Interviewer: The target is a metal-binding protein from Rhodobacterales, possibly a single domain of it, and the site spans several strands and their neighboring loops.

Its sequence is: MRPEKGDAVISVCANCEGGVALYEALGALVGDEPLRLVPCMNACAQGGALAIREPGREAYLFGGVSAAMAPDLVTFLRLYRAAPKGRIEDARPMGALRHCLIGRIPA

The starting design, a 65-residue minibinder, is: GPEDADFVEEYQHGDKTYIFTATAESDDTVIITISVEGGSMTVRTKKENAREAVKKMFELLIPPQ

A model of the two together, with the target as the first chain:
Amino acid sequence: MRPEKGDAVISVCANCEGGVALYEALGALVGDEPLRLVPCMNACAQGGALAIREPGREAYLFGGVSAAMAPDLVTFLRLYRAAPKGRIEDARPMGALRHCLIGRIPA
Amino acid sequence: GPEDADFVEEYQHGDKTYIFTATAESDDTVIITISVEGGSMTVRTKKENAREAVKKMFELLIPPQ
Repeated sequence: MRPEKGDAVISVCANCEGGVALYEALGALVGDEPLRLVPCMNACAQGGALAIREPGREAYLFGGVSAAMAPDLVTFLRLYRAAPKGRIEDARPMGALRHCLIGRIPA
Repeated sequence: GPEDADFVEEYQHGDKTYIFTATAESDDTVIITISVEGGSMTVRTKKENAREAVKKMFELLIPPQ
């Protein structure tokens, strides 16, 4: 039985500095995840912008995310799927990514 | 607030109302706040991009029905 893939939609800003590199690093790690590269999000003042959303779960927006943080985003996805309504209460396992959170929107 | 950059747009999606407000921060910068029951976030952008940014943020953060 294969592990069930997540229904999260991960959007990475193509026009942010480092965004294509982040997209490629995530793609190498997440395989079956719905990962997309989108044009400028008009919100990338701090660099690499990344949005994660899924129906029924909170939406998250991160900024200043680098390709080196791709493993931390994999950890985020695991926590996100385990958390009720995607609400992560303890962000410490995400390492440096936890400092990049711009905000979240309840489901 | 000042009328030169301030605006409010509302979006209905499912049972929720999402309110986007733009508030001038400086001569050319606006803070966009997304508010919904239970949460909010803010993003900074240039004034000339503010309405486009609202549309993009809605599309990125709010799942389609």

How do they meet?

Designer: The binder's strands lie against the target's Gly103 to Ala107 stretch and reach its Asn42 and Ala43. The binder's helix and the loop after it meet target Met41, Arg53, Pro55 and Ala59. Every structure and effect on binding described here comes from computation, not experiment.

Interviewer: Rate Ala53 to Gln with Glu59 to Val in the binder: helps, hurts, or neutral?

Designer: Hurts, by prediction. Both are helix positions: Ala53 has no steady contact, while Glu59 hydrogen-bonds through its backbone to target Arg53. The mutant cannot be placed reliably, so the cause is unclear. The starting design remains the baseline.

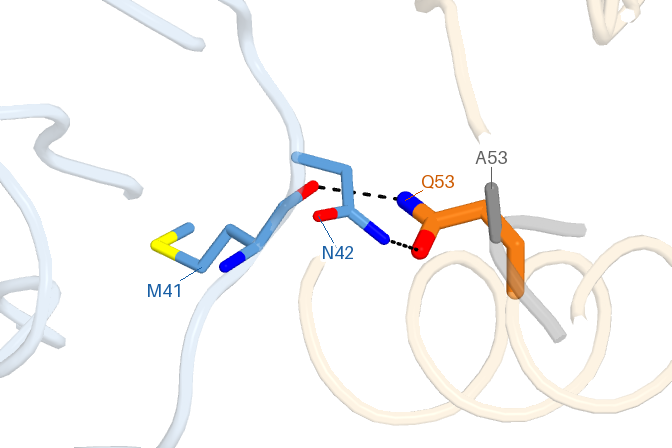
Binder Ala53 to Gln near target Met41 and Asn42, with the old side chain gray, the new one orange and target residues blue. Here and below, any dashes link polar atoms that lie close in one sampled model; the discussion ignores those that don't recur across predictions.

Interviewer: How would Ala53 to Tyr with Glu59 to Gln change engagement with the target?

Designer: It greatly weakens predicted engagement. The same helix positions gain a bulky ring and lose a negative charge. Again the docking is uncertain, and neither substitution can be blamed alone.

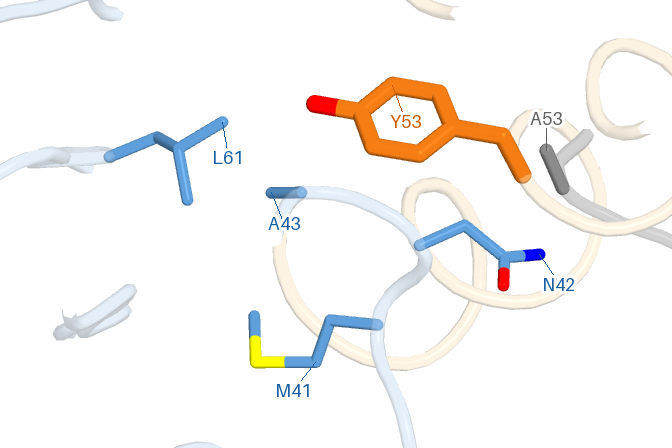
Binder Ala53 to Tyr near target Met41, Asn42, Ala43 and Leu61.

Interviewer: Describe the change in predicted affinity from Thr42 to Asp with Thr45 to Val.

Designer: Predicted affinity rises, and this becomes the baseline. Both sit on the binder's fourth strand. Position 42 grazes target Ile102 before and after. Thr45 hydrogen-bonds to the backbone of target Asn42, whereas valine, lacking the hydroxyl, only brushes that residue. These contacts don't explain the gain.

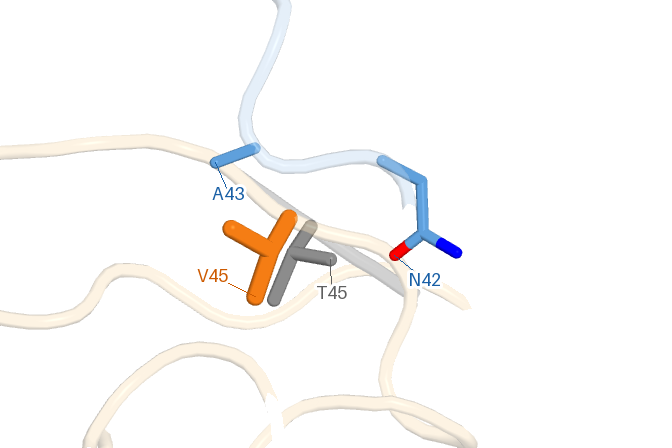
Binder Thr45 to Val beside target Asn42 and Ala43.

Interviewer: With Met57 to Leu, does the binder become less sticky?

Designer: No, it is predicted to be stickier, so Leu57 is kept. This helix position goes from no steady contact to a light touch on target Leu61. Leucine is less flexible than methionine and suits helices, so it may steady this face.

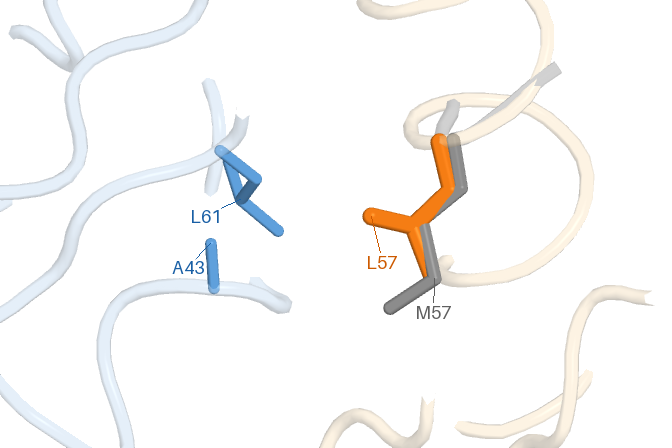
Binder Met57 to Leu near target Ala43 and Leu61.

Interviewer: Say we introduce Ala53 to Val and Lys56 to Glu. Gain, loss, or no real change?

Designer: A predicted loss. In the helix, Ala53 skims target Asn42, and Lys56 skims Pro39 and Asn42. In the mutant, Val53 rests against target Ala43 and Glu56 against target Met41. Closer contact brings no benefit, perhaps because a carboxylate suits methionine poorly, though the two substitutions aren't separated.

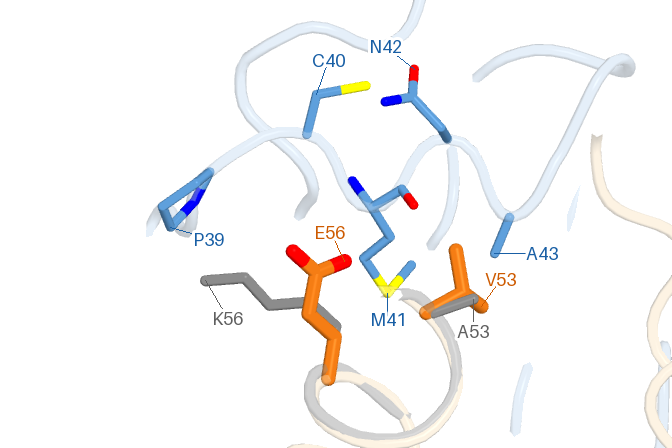
Binder Lys56 to Glu and Ala53 to Val along target Pro39 to Ala43.

Interviewer: How do you rate Met41 to Arg with Glu59 to Ser?

Designer: It is predicted to hurt badly. Binder Met41, on the fourth strand, nestles against target Leu61, Gly103, Arg104 and Ile105. In this baseline, Glu59 has a salt bridge to target Arg36 besides its backbone bond. The mutant has no dependable placement; burying a charge and removing the bridge could both contribute.

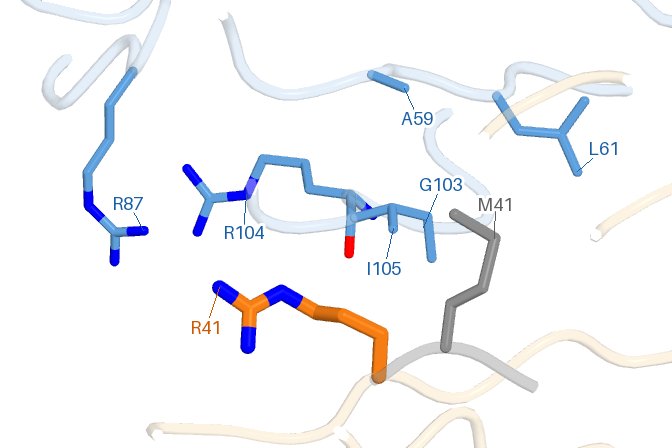
Binder Met41 to Arg among target residues including Leu61, Gly103, Arg104 and Ile105.

Interviewer: What would Asp4 to Asn with Glu37 to Lys do to engagement?

Designer: It strengthens modelled engagement, and both loop substitutions join the baseline. Position 4 has no steady contact either way, and position 37 still just grazes target Pro106. Elsewhere, binder Tyr18 gains a hydrogen bond to the Pro106 backbone, Ala53 and Lys56 settle against target Met41, and Lys16 lets go of target Ala107. The benefit therefore looks indirect.

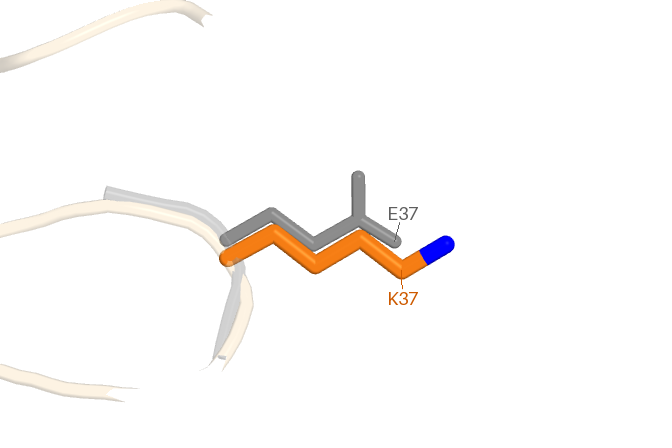
Binder Glu37 to Lys, with no target residue close enough to draw.

Interviewer: What happens to predicted affinity with Met41 to Phe and Leu57 to Ala?

Designer: Predicted affinity falls steeply. Binder Met41 fits among target Leu61 and Gly103 to Ile105, and Leu57 now leans on target Met41. No trustworthy complex emerges for the mutant. A rigid ring may fit poorly where methionine bends, or alanine may leave a gap.

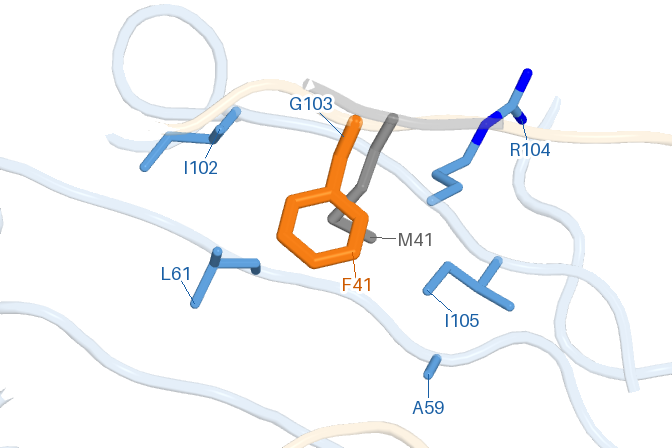
Binder Met41 to Phe near target Ala59, Leu61 and Ile102 to Ile105.

Interviewer: Is the Leu60 to Lys mutant less sticky?

Designer: Yes, far less, as modelled. Leu60, in the helix, presses against target Ala51 and bonds through its backbone to target Arg53. Lysine would probably put a charge into a nonpolar spot, though the mutant's position on the target is unresolved.

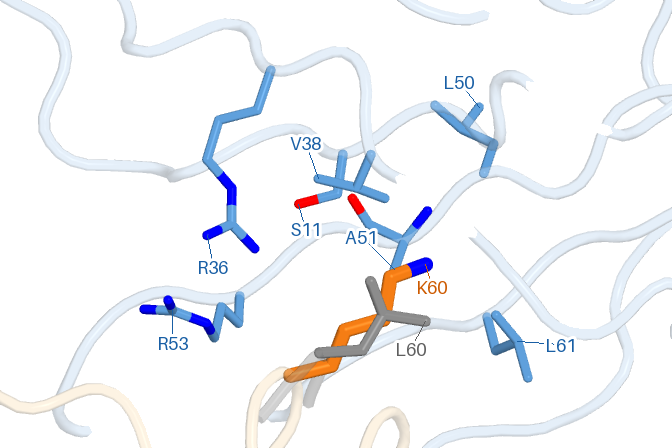
Binder Leu60 to Lys, laid onto the earlier design's pose, near target residues including Val38, Ala51 and Arg53.

Interviewer: Suppose we change Gly38 to Val. Gain, loss, or neither?

Designer: A large predicted loss. Gly38 sits in a loop, just within reach of target Pro106, and the mutant doesn't dock convincingly. Glycine allows backbone angles that branched valine resists, so the turn itself may suffer.

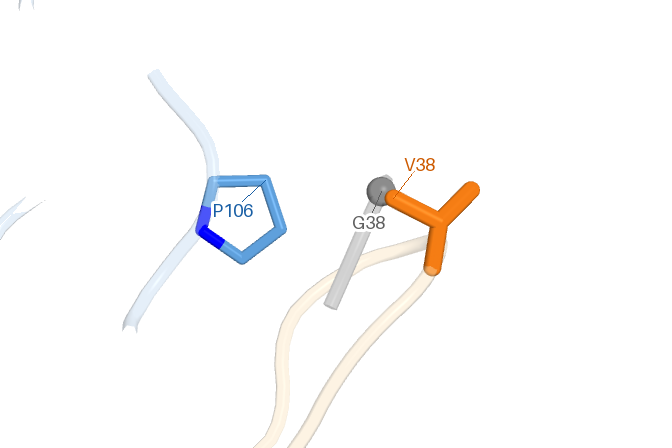
Binder Gly38 to Val near target Pro106.

Interviewer: Rate Tyr18 to Val together with Lys37 to Phe.

Designer: It hurts predicted binding severely. Tyr18, on the second strand, covers target Ile105 and hydrogen-bonds to the Pro106 backbone; the shorter valine keeps neither contact. Phe37 only brushes Pro106, as lysine does. Binder Lys16, Val36 and Val43 pick up contacts without compensating. Losing tyrosine is the likelier cause, but it isn't isolated.

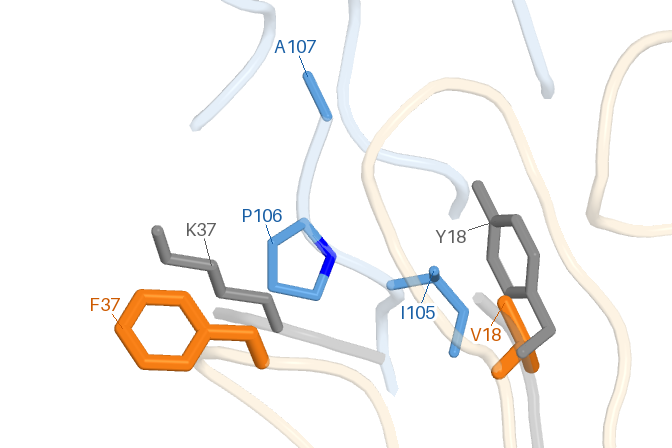
Binder Tyr18 to Val and Lys37 to Phe near target Ile105, Pro106 and Ala107.

Interviewer: How would Val36 to Thr with Ile62 to Val affect engagement?

Designer: Computed engagement weakens sharply. Val36, on the third strand, rests on target Pro106, while threonine meets Ile105 instead. In the loop after the helix, Ile62 skims target Arg53, Ile105 and Ala107, but valine reaches only Arg53. Binder Tyr18 also loses its hydrogen bond. Added polarity and reduced bulk may both loosen this nonpolar patch.

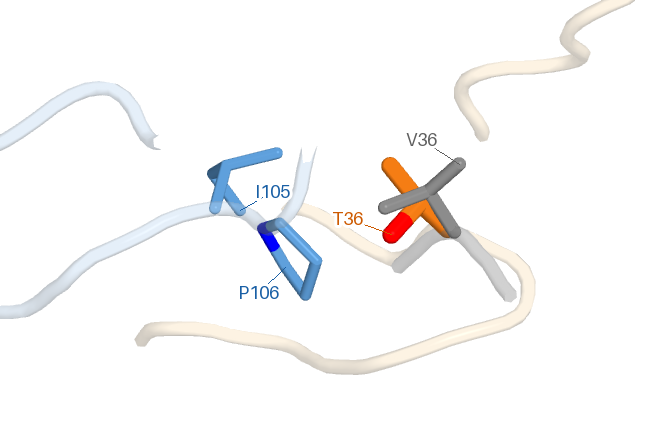
Binder Val36 to Thr beside target Ile105 and Pro106.

Interviewer: Describe predicted affinity after Val36 to Phe alone.

Designer: Predicted affinity drops a long way. The ring contacts target Ile105 as well as Pro106, but binder Tyr18 loses its bond to Pro106, and binder Met41 trades target Arg104 for Ile102. The extra bulk seems to disturb its neighbors' fit.

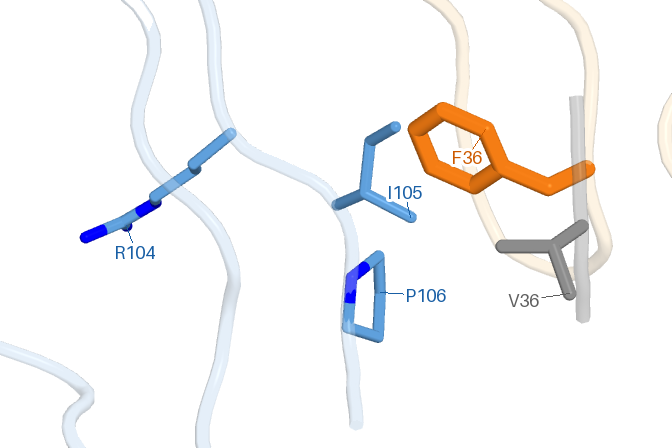
Binder Val36 to Phe beside target Arg104, Ile105 and Pro106.

Interviewer: Does Leu61 to Asn make the binder less sticky?

Designer: Yes, it is expected to be much less sticky. Binder Leu61, at the helix's end, lies against target Ala59 and Ile105. Small, polar asparagine presumably covers them poorly, though there is no reliable complex to inspect.

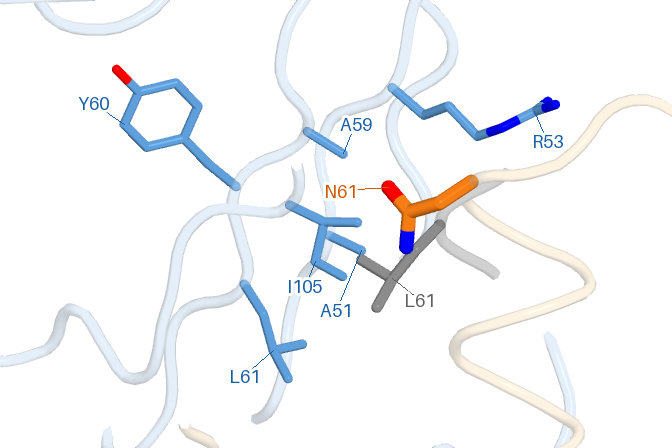
Binder Leu61 to Asn near target residues including Ala51, Arg53, Ala59 and Ile105.

Interviewer: Say we build in Val45 to Phe and Glu59 to Met. Gain, loss, or no real change?

Designer: A computed loss. Val45 has no steady contact in this baseline, whereas phenylalanine reaches target Asn42 and Ala43. Met59 keeps the backbone bond to target Arg53, which needs no particular side chain. However, binder Tyr18, Ala53 and Leu61 lose contacts, which may outweigh what the ring adds.

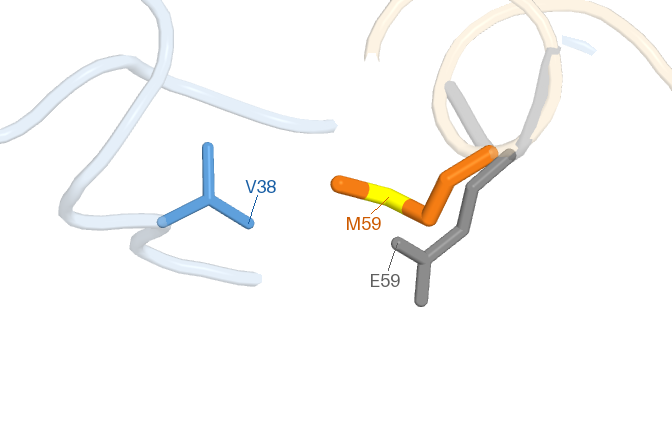
Binder Glu59 to Met near target Val38.

Interviewer: Gly38 to Asn with Pro63 to Ala: helps, hurts, or neutral?

Designer: Hurts, in the prediction. Asn38 grazes target Pro106 just as glycine does. Pro63, in the loop after the helix, fits against target Arg53, Pro55 and Ala107. Alanine exchanges that for a backbone hydrogen bond to Arg53, possibly a poor trade, although this pair cannot assign blame.

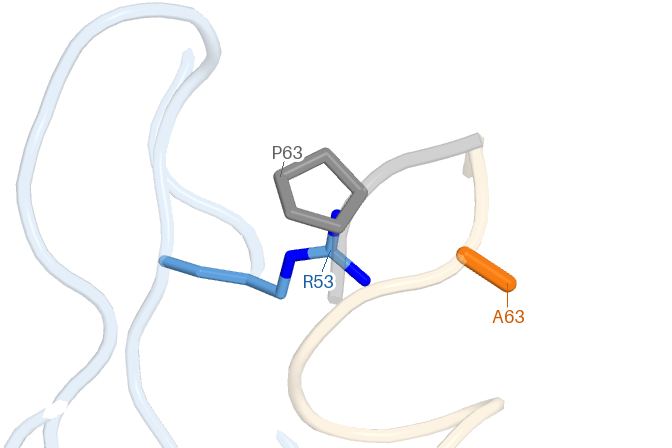
Binder Pro63 to Ala beside target Arg53, with the old binder laid onto the new pose.

Interviewer: How would Ile34 to Thr change engagement?

Designer: It weakens predicted engagement. Either residue at this third-strand position only brushes target Ile105. Binder Ser40 and Asp42 gain backbone pairing with target Arg104 and Ile102, but binder Met41 leaves target Leu61 and Gly103, and Tyr18 loses its hydrogen bond. Isoleucine may help position those side chains.

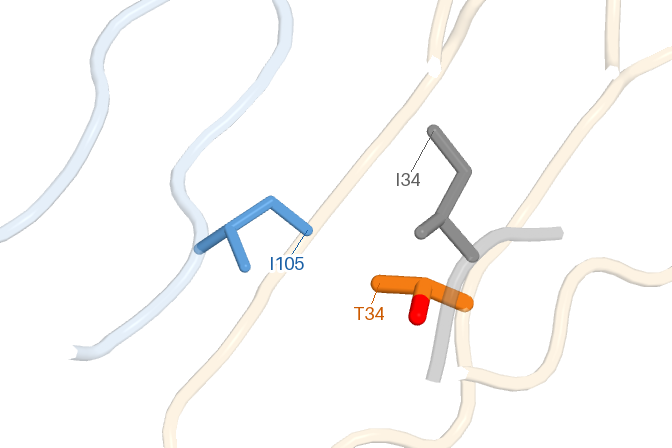
Binder Ile34 to Thr near target Ile105.

Interviewer: What does Pro63 to Ala alone do to predicted affinity?

Designer: Predicted affinity falls. Alanine again bonds through its backbone to target Arg53 and gives up proline's fit against Arg53, Pro55 and Ala107. So this substitution is costly even with Gly38 intact, probably because the ring supplies both surface and stiffness.

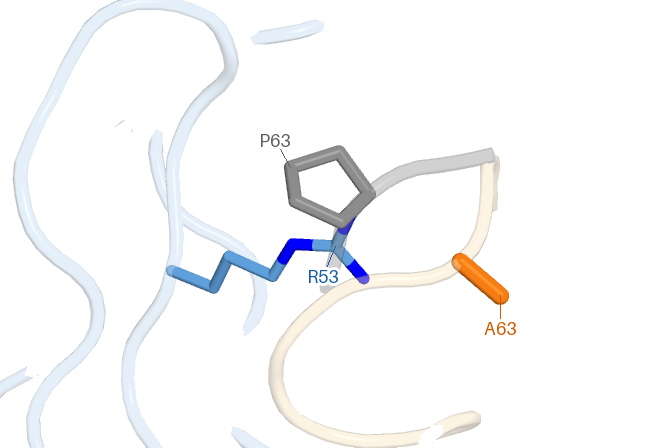
Binder Pro63 to Ala alone near target Arg53, with the old binder laid onto the new pose.

Interviewer: With Pro64 to Gly, is the binder less sticky?

Designer: Yes, far less, by prediction. Both residues make only glancing contact with target Arg53 from this loop. Yet binder Glu59 loses its bond to Arg53, Tyr18 its bond to Pro106, and Leu61 its hold on Ile105. A floppier tail may unsettle the interface.

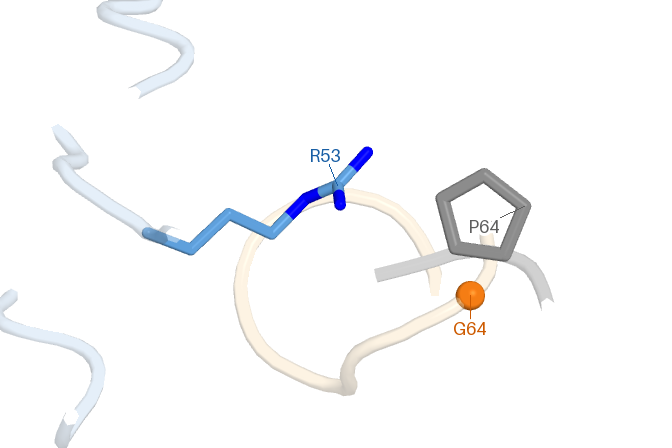
Binder Pro64 to Gly near target Arg53.

Interviewer: Which design comes out best overall?

Designer: The one carrying Asp4 to Asn, Glu37 to Lys, Thr42 to Asp, Thr45 to Val and Met57 to Leu. Its predicted binding is far better than the starting design's, and its interface is modelled with confidence.

Its sequence is: GPENADFVEEYQHGDKTYIFTATAESDDTVIITISVKGGSMDVRVKKENAREAVKKLFELLIPPQ

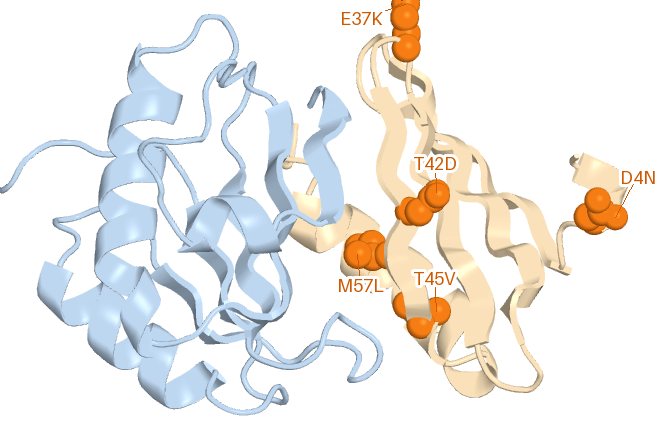
The whole final complex, with the target pale blue, the binder pale orange and side chains that differ from the start as orange spheres.

Interviewer: So what does this target want from a binder?

Designer: The predictions favor closely fitted nonpolar cover around target Ile105 and Pro106. On the binder's strands, that means tyrosine at 18 for its ring and hydrogen bond, compact valine at 36 and flexible methionine at 41, with isoleucine at 34 in support.

On the helix, they favor Ala53, Lys56 and Leu57 against target Met41, Leu60 against target Ala51, and Leu61 against target Ala59 and Ile105. The binder's backbone at 59 and 60 bonds to target Arg53, and Pro63 lies against Arg53, Pro55 and Ala107. Gly38 and Pro64 appear to matter for shape.

They disfavor polar or charged replacements for binder Leu60 and Leu61, extra bulk at 36, and removing those prolines. A new contact is not enough if it comes at the expense of the existing fit.